# Side-chain chemistry of a nanobody against a hemerythrin-like protein

The target is a hemerythrin-like domain-containing protein from a hydrothermal vent metagenome. The binder is a nanobody, numbered sequentially along its chain rather than by an antibody scheme.

Target sequence: MALIVWNEGRYGVNIKEIDNQHKQLVDVINLLQSAMSEGKGKQVLGEILGDMAQYAKGHFATEEKIMKTNGYSGYDDQKKEHDAFVAKAVALKTDFDGGRITLSVDTLTFLKNWLDGHIANEDQKYSSFLNAKGVV

Starting nanobody: QVQLQESGGGLVQPGGSLRLSCAASGSISDLRRVGWYRQPPGKQREWVATIYRSGVILYADSVKGRFAISRDNAKNTVYLQMNDLKPEDTAVYYCNAFYRGESSWGQGTQVTVSS

A model of the two together, with the target as the first chain:
């Protein structure tokens, strides 16, 4: 069962590149949950965590560029949240690879809640502004 | 950005087999991962299988035991062997690669499983 089920009404921001990237982040989180529920080993889970950290960083860089280029007033708040998530995802990957932690339901719940809340709430705040500027 | 091109789709009867190919413009050994996704008619895109540079392979539950992903670095191609095909496997199949923080998609190839 998927941890996040994509819903266009809840998650869509009507910006093709961003919506595709959000869908990919959702895919990576759901893959992590599936791999954990199947009891996949450290090497497999580490690959998926690495995907999540790298893809989130690239996705946020795309959002930040679009927001800054178009003068979105919420840029600083978005960047602050983005930097915090990337730092947490990198720390999770590093600690997991080093054997200091195992992945748990609490880890999945944190990632789910963060991604769901960010896409459904914070990213929705920029959609009408950017769409009005022709960013679709 | 890596350019990807899928091929090998077609019409097949239930229980049949197809092999999809995903050819890359650059060296696939440089790609962190290559994956197959599919979009059934009227549904959202769903993940099918992934092969990582490390050799790690993952499958969606719906295709385990029937599909096999592999890669041939010399031919710069990733394959999806699809056996025992069912009507619910009908979809446009896309390959996706991840390289240097960026995701690239092919244009897709149609697979139709119908009697």
């Amino acid at each position: 069962m998927a941890l996040i089920v994509w819903n266009e009404g809840r998650y869509g921001v009507n910006i093709k590149e961003i919506d595709n990237q959000h869908k990919q982040l959702v895919d990576v989180i759901n893959l992590l949950q599936s791999a954990m529920s199947e009891g996949k080993g450290k090497q497999v889970l580490g690959e998926i965590l690495g995907d999540m950290a790298q893809y989130a960083k690239g996705h946020f860089a795309t959002e930040e560029k679009i927001m800054k280029t178009n003068g979105y007033s919420g840029y600083d708040d978005q960047k602050k949240e983005h930097d915090a998530f990337v730092a947490k995802a990198v720390a999770l990957k590093t600690d997991f690879d080093g054997g200091r932690i195992t992945l748990s339901v609490d880890t999945l719940t944190f990632l789910k809640n963060w991604l769901d809340g960010h896409i459904a709430n914070e990213d929705q705040k920029y959609s009408s502004f950017l769409n009005a500027k022709g960013v679709v | 950005q890596v350019q990807l091109q899928e091929s090998g789709g077609g019409l097949v009867q239930p229980g049949g087999s197809l092999r999809l190919s995903c050819a890359a413009s650059g060296s696939i050994s440089d790609l962190r991962r290559v994956g197959w996704y599919r979009q059934p008619p009227g549904k959202q895109r769903e993940w099918v299988a992934t092969i990582y540079r490390s050799g790690v392979i993952l499958y969606a539950d719906s295709v385990k035991g029937r599909f096999a992903i592999s890669r041939d670095n010399a031919k710069n191609t990733v394959y999806l062997q699809m056996n025992d095909l069912k009507p619910e496997d009908t979809a446009v199949y896309y390959c996706n690669a991840f390289y240097r923080g960026e995701s690239s998609w092919g244009q897709g190839t149609q697979v139709t499983v119908s009697s």

The site is mostly helical. It includes the target's hydrophobic Val28, Leu31, Val44 and Ile48, acidic Asp27, Glu38, Glu47 and Asp51, and polar Gln24 and Tyr55. The starting nanobody meets it with all three CDR loops and part of its framework.

All complexes here are computer models, and every binding outcome is a prediction drawn from them. Each mutant is built on, and compared with, the best design so far, called the working design.

## L58I + F98H + S103T

Predicted affinity falls with L58I + F98H + S103T. In CDR3, His98 gains a hydrogen bond to the target's Asp51, but Thr103 lacks the one serine makes to Gln24. In CDR2, Ile58 no longer reaches the target's Lys40. No single substitution can be blamed.

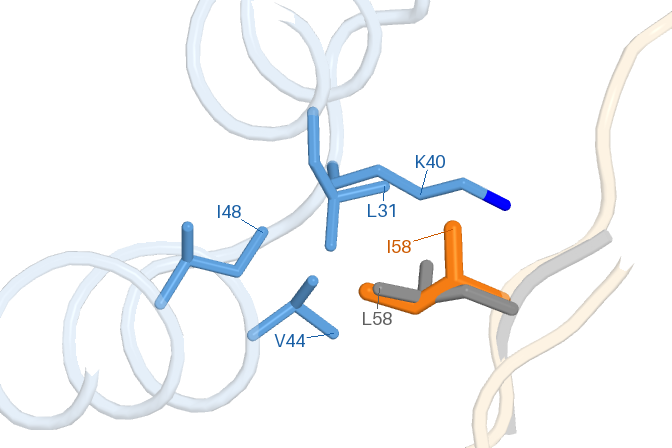
L58I, with the old side chain gray, the new one orange, and target Leu31, Lys40, Val44 and Ile48 blue. Dashes in these pictures mark polar contacts in a single prediction; some don't hold up in repeat predictions, and the text doesn't count them.

## R32H + R100G

R32H + R100G is predicted to be beneficial and becomes the working design. In CDR1, Arg32 forms salt bridges with the target's Glu47 and Asp51, whereas histidine only grazes them. CDR3 position 100 has no stable contact as either residue. The contacts do not explain the gain.

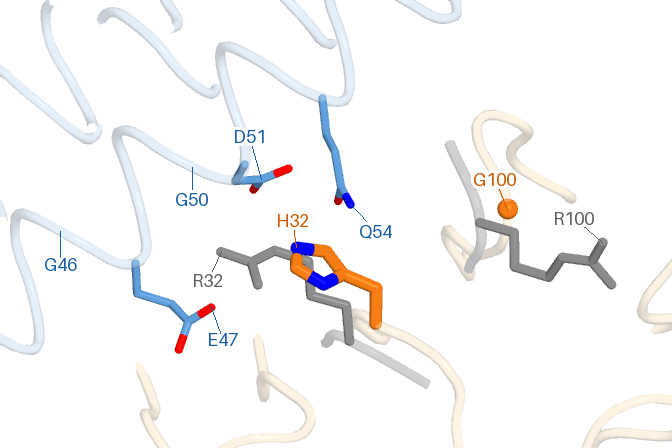
R32H + R100G near target Glu47, Asp51 and Gln54.

## F98W

The calculation disfavors F98W. Phenylalanine rests against the target's Gln54 and Tyr55, while tryptophan keeps only Tyr55. The larger ring seems to fit less well in this binding orientation.

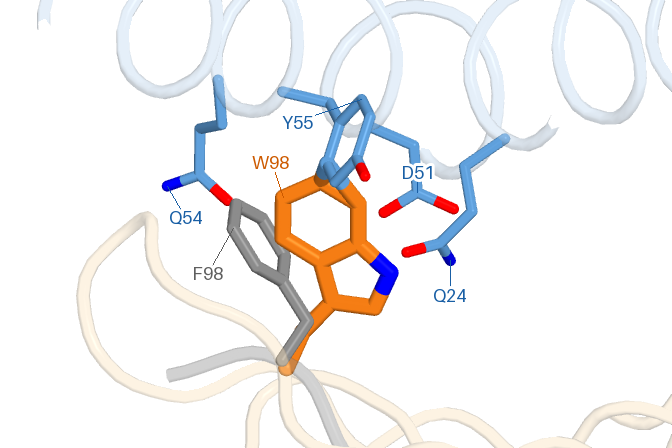
F98W near target Gln54 and Tyr55.

## G101I

G101I is predicted to be deleterious. The new CDR3 side chain packs against the target's Tyr55 and Gly58. Other contacts form too, but the binder's Arg33, Val56 and Phe98 each lose some packing, so the added bulk may unsettle the wider interface.

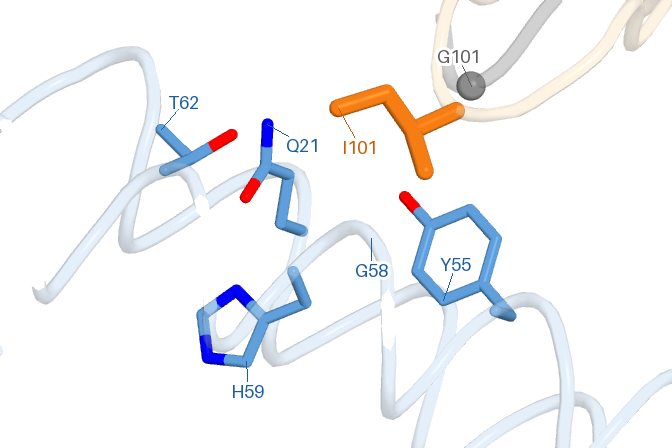
G101I near target Tyr55 and Gly58, with the old binder overlaid on the new pose.

## R33W

Predicted affinity rises with R33W, which is carried forward. This CDR1 position trades a salt bridge to the target's Asp51 for packing against Leu31, and the nanobody shifts. The binder's Thr50 now also meets Leu31, and His32 hydrogen-bonds to Asp51. Covering hydrophobic surface is plausibly worth more here than an ion pair that competes with water.

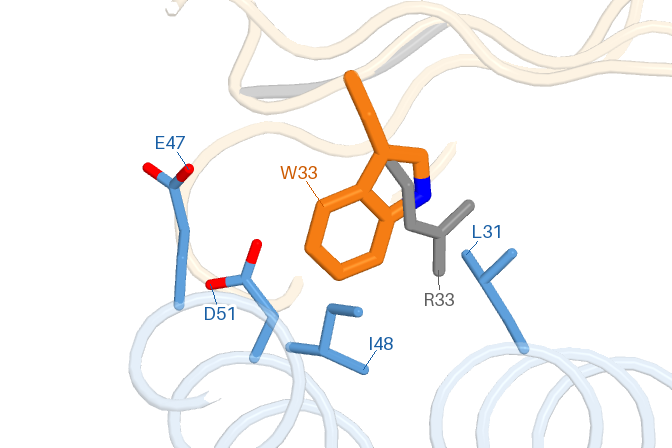
R33W near target Leu31 and Asp51, with the old binder overlaid on the new pose.

## T50W + R53K

T50W + R53K is strongly disfavored by the calculation, which finds no reliable binding mode. In the working design's CDR2, Thr50 touches the target's Leu31 and Arg53 pairs with Glu47. Lysine preserves the charge, so crowding by tryptophan is the likelier cause, though neither is tested alone.

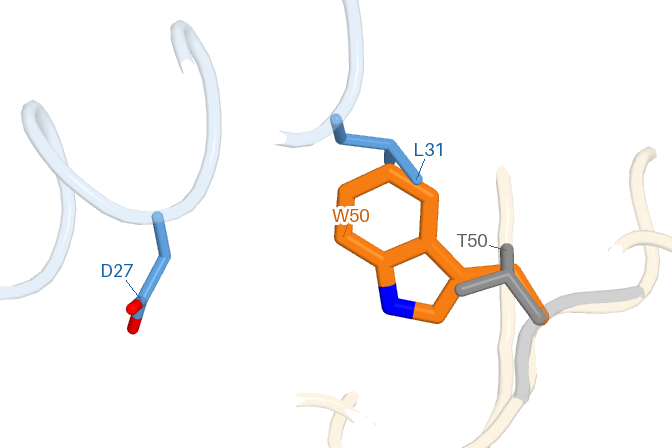
T50W near target Asp27 and Leu31, with the mutant overlaid on the earlier pose.

## T50V + L58I + F98Y

Predicted affinity falls sharply with T50V + L58I + F98Y. No convincing complex emerges, so there are no new contacts to inspect. The substitutions look conservative, yet all alter packing residues, including Phe98, which since the shift lies against the target's Gln24, Val28, Asp51 and Tyr55.

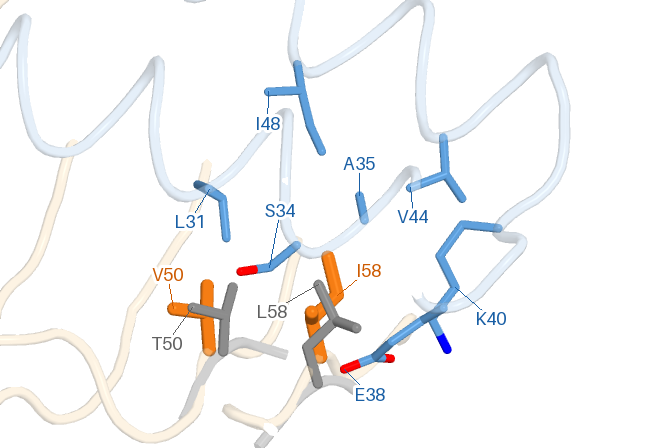
L58I and T50V near target Leu31, Ala35, Glu38 and Lys40.

## D30S + Y52F + F98W

D30S + Y52F + F98W is predicted to be highly advantageous and becomes the working design. In CDR2, Phe52 adds the target's Leu31 to tyrosine's contacts with Val44 and Ile48; shedding a hydroxyl should suit this greasy patch. Trp98 keeps phenylalanine's partners, CDR1 position 30 stays off the interface, and the binder's Gly100 backbone gains a hydrogen bond to Asp51.

The credit cannot be divided. Still, F98W, disfavored earlier, now belongs to a favored combination, perhaps because the shift has changed its surroundings.

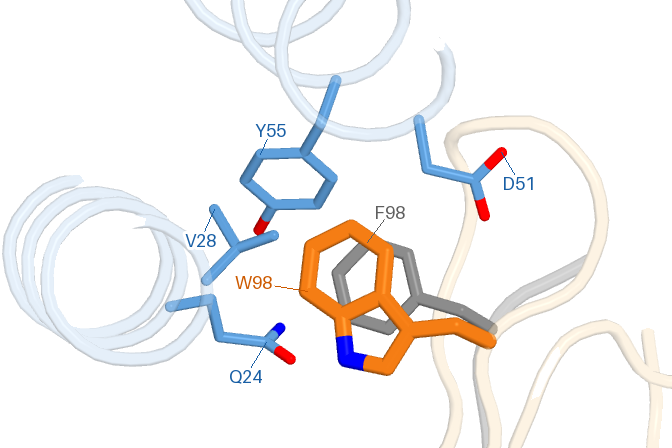
F98W near target Gln24, Val28, Asp51 and Tyr55.

## I57Y + W98M

With I57Y + W98M, predicted affinity drops steeply. The nanobody docks differently, with Met98 against the target's Gly58 and away from all of tryptophan's partners. CDR2 position 57 has little contact before or after, which suggests that losing the broad, rigid ring matters more.

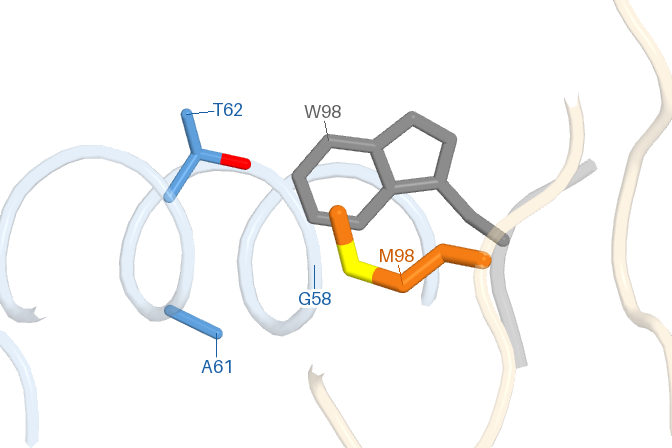
W98M near target Gly58, Ala61 and Thr62, with the old binder overlaid on the new pose.

## V34T + Y99G + S103P

V34T + Y99G + S103P is predicted to be very damaging. The binding mode changes, and none of the new residues holds a contact. Proline cannot supply Ser103's hydrogen bond to the target's Gln24. Val34 in CDR1 and Tyr99 in CDR3 have little or no target contact, but may support the loops.

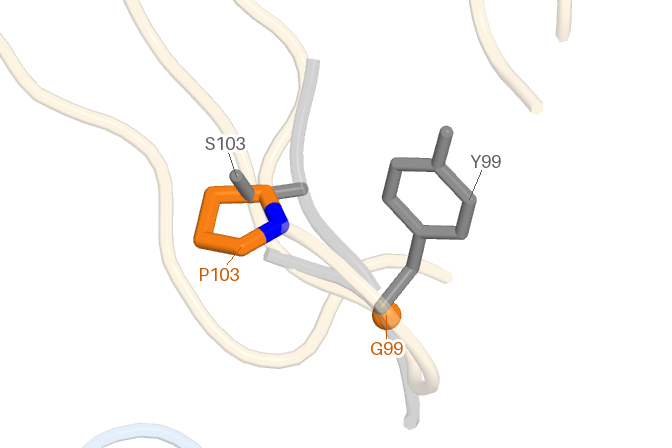
S103P and Y99G, with the old binder overlaid on the new pose and no target residue close enough to draw.

## F52L + R53Q

The calculation strongly disfavors F52L + R53Q. Leu52 retains the target's Ile48 but loses Leu31 and Val44, and neutral Gln53 cannot form arginine's salt bridge with Glu47. Either loss could account for the result.

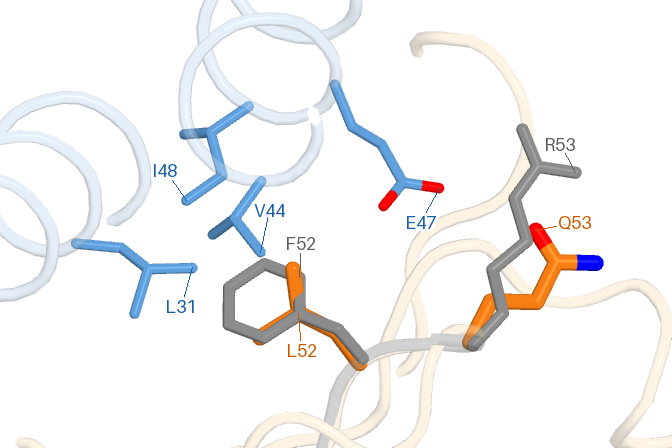
F52L + R53Q near target Leu31, Val44, Glu47 and Ile48.

## H32G

H32G causes a large fall in predicted affinity. By now His32 packs against the target's Glu47 and Asp51 and hydrogen-bonds to the latter. Glycine does neither, and the nanobody binds in another orientation. A side chain that initially only grazed the target appears to have become an anchor.

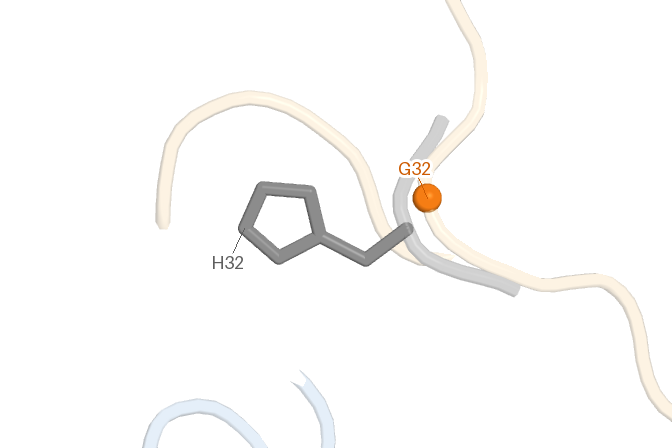
H32G, with the old binder overlaid on the new pose and no target residue close enough to draw.

## T50I + G101D

T50I + G101D is predicted to be severely deleterious. Ile50 hardly reaches the target's Leu31. Asp101 lies against Gln54, and the backbone hydrogen bonds from binder positions 100 and 101 to the target's Asp51 disappear. A new carboxylate near Asp51 may be repelled, and glycine's flexibility is lost too.

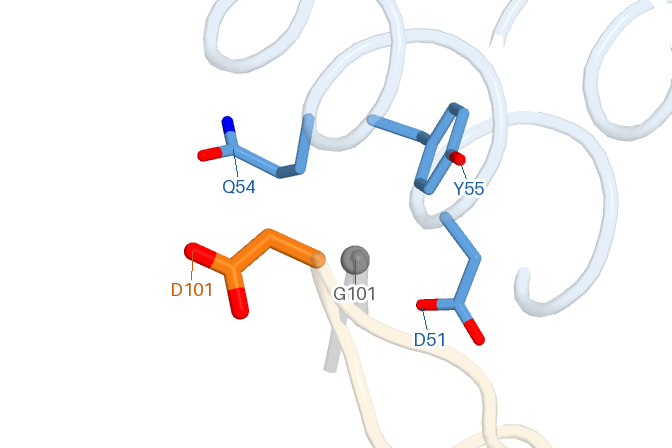
G101D near target Asp51, Gln54 and Tyr55.

## L58Q

Predicted affinity falls markedly with L58Q. Leucine packs against the target's Ser34, Ala35, Glu38 and Lys40. Glutamine keeps Ala35 and Lys40 and hydrogen-bonds to the Ser34 backbone, but that bond may not repay the cost of stripping water from an amide.

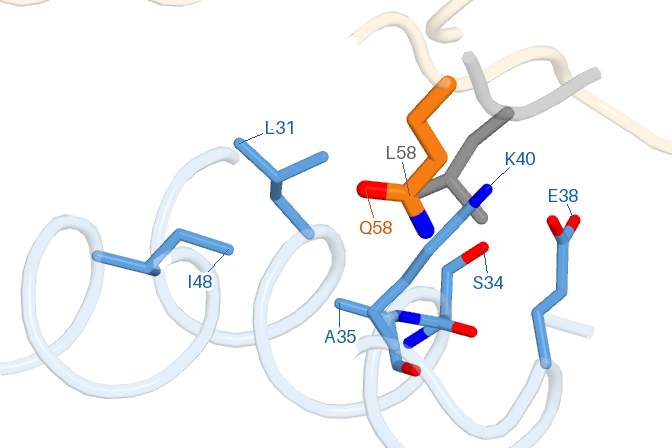
L58Q near target Ser34, Ala35, Glu38 and Lys40.

## L58V

L58V is predicted to be about neutral, and the working design keeps leucine. Valine loses the target's Ser34 and Ala35 but still packs against Glu38 and Lys40. Set beside glutamine, this suggests that nonpolar character matters more than reach.

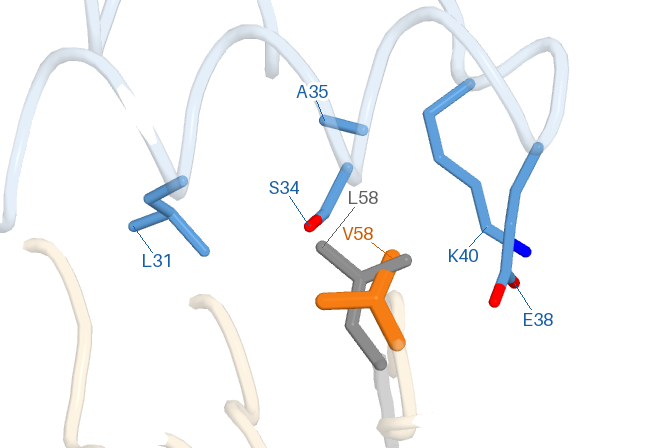
L58V near target Ser34, Ala35, Glu38 and Lys40.

## S54T + V56I

S54T + V56I is heavily disfavored by the calculation. The nanobody repositions: CDR2 residue 56 moves from the target's Lys40 and Val44 to Leu31 and Ile48, and Thr54 hydrogen-bonds to Asp51. These new contacts look reasonable, but presumably do not replace what the earlier arrangement provides.

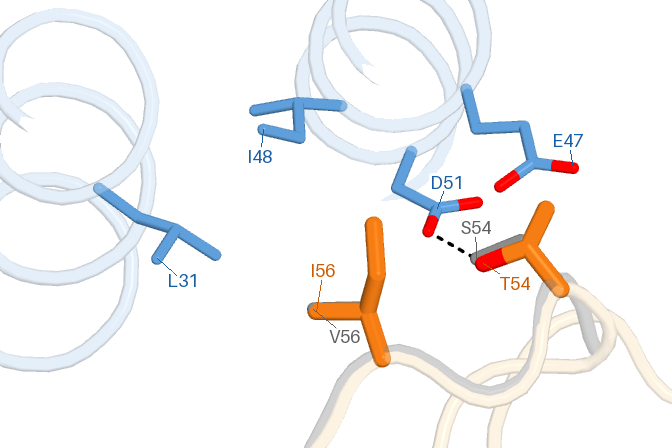
S54T + V56I near target Leu31, Glu47, Ile48 and Asp51, with the old binder overlaid on the new pose.

## F52Y + G100N

Predicted affinity falls with F52Y + G100N. Asn100 preserves the backbone hydrogen bond to the target's Asp51, while Tyr52 loses Leu31. This mirrors the earlier Y52F change and supports a preference for phenylalanine, although asparagine may contribute.

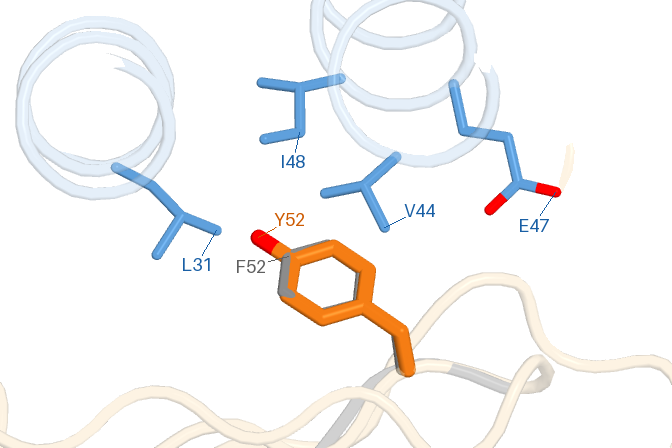
F52Y near target Leu31, Val44 and Ile48.

## F52K

F52K is predicted to be extremely damaging, and no dependable complex is found. Keeping the previous orientation would put a charge against the target's Leu31, Val44 and Ile48, probably at a high desolvation cost.

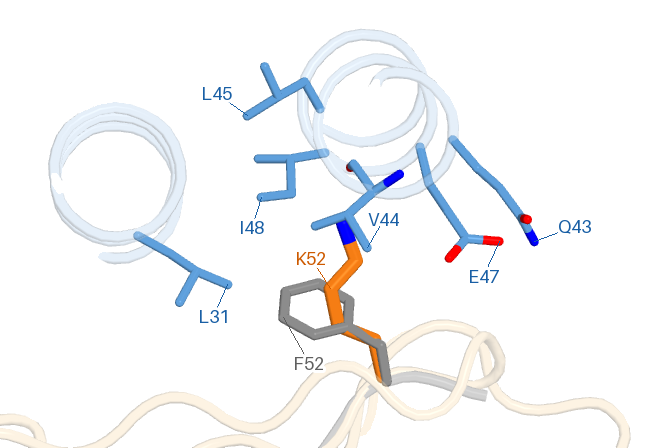
F52K near target Leu31, Val44 and Ile48, with the mutant overlaid on the earlier pose.

## The final design

The best design overall carries D30S + R32H + R33W + Y52F + F98W + R100G. Its interface is modelled with confidence, and its predicted affinity is far above that of the starting nanobody.

Final sequence: QVQLQESGGGLVQPGGSLRLSCAASGSISSLHWVGWYRQPPGKQREWVATIFRSGVILYADSVKGRFAISRDNAKNTVYLQMNDLKPEDTAVYYCNAWYGGESSWGQGTQVTVSS

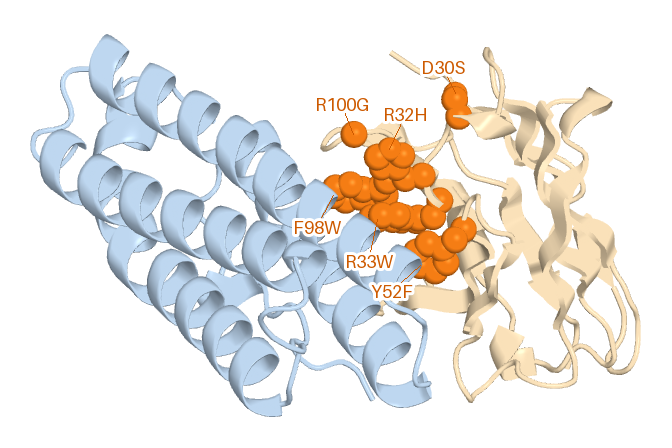
The final complex, with the target pale blue, the binder pale orange and side chains that differ from the start as orange spheres.

## What this target wants from a binder

The predictions favor an aromatic cover over the target's Val28, Leu31, Val44 and Ile48, supplied by the binder's Trp33, Phe52 and Trp98 alongside framework Trp47. Small Thr50 and Val56 complete the packing, and position 58 suits a nonpolar leucine or valine.

Around this core, the models favor polar partners. The binder's His32 and the backbones of Gly100 and Gly101 hydrogen-bond to Asp51, while Ser103 and Trp105 bond to Gln24. The binder's Arg45, Arg53 and Lys64 pair with the target's Asp27, Glu47 and Glu38, respectively.

The calculations argue against lysine at binder position 52, glutamine at 58, glycine at 32 and isoleucine at 101. With less certainty, because they appear only in combinations, they also discourage replacing Thr50, removing Arg53's charge, giving up the ring at 52 or 98, and placing an acid near the target's Asp51.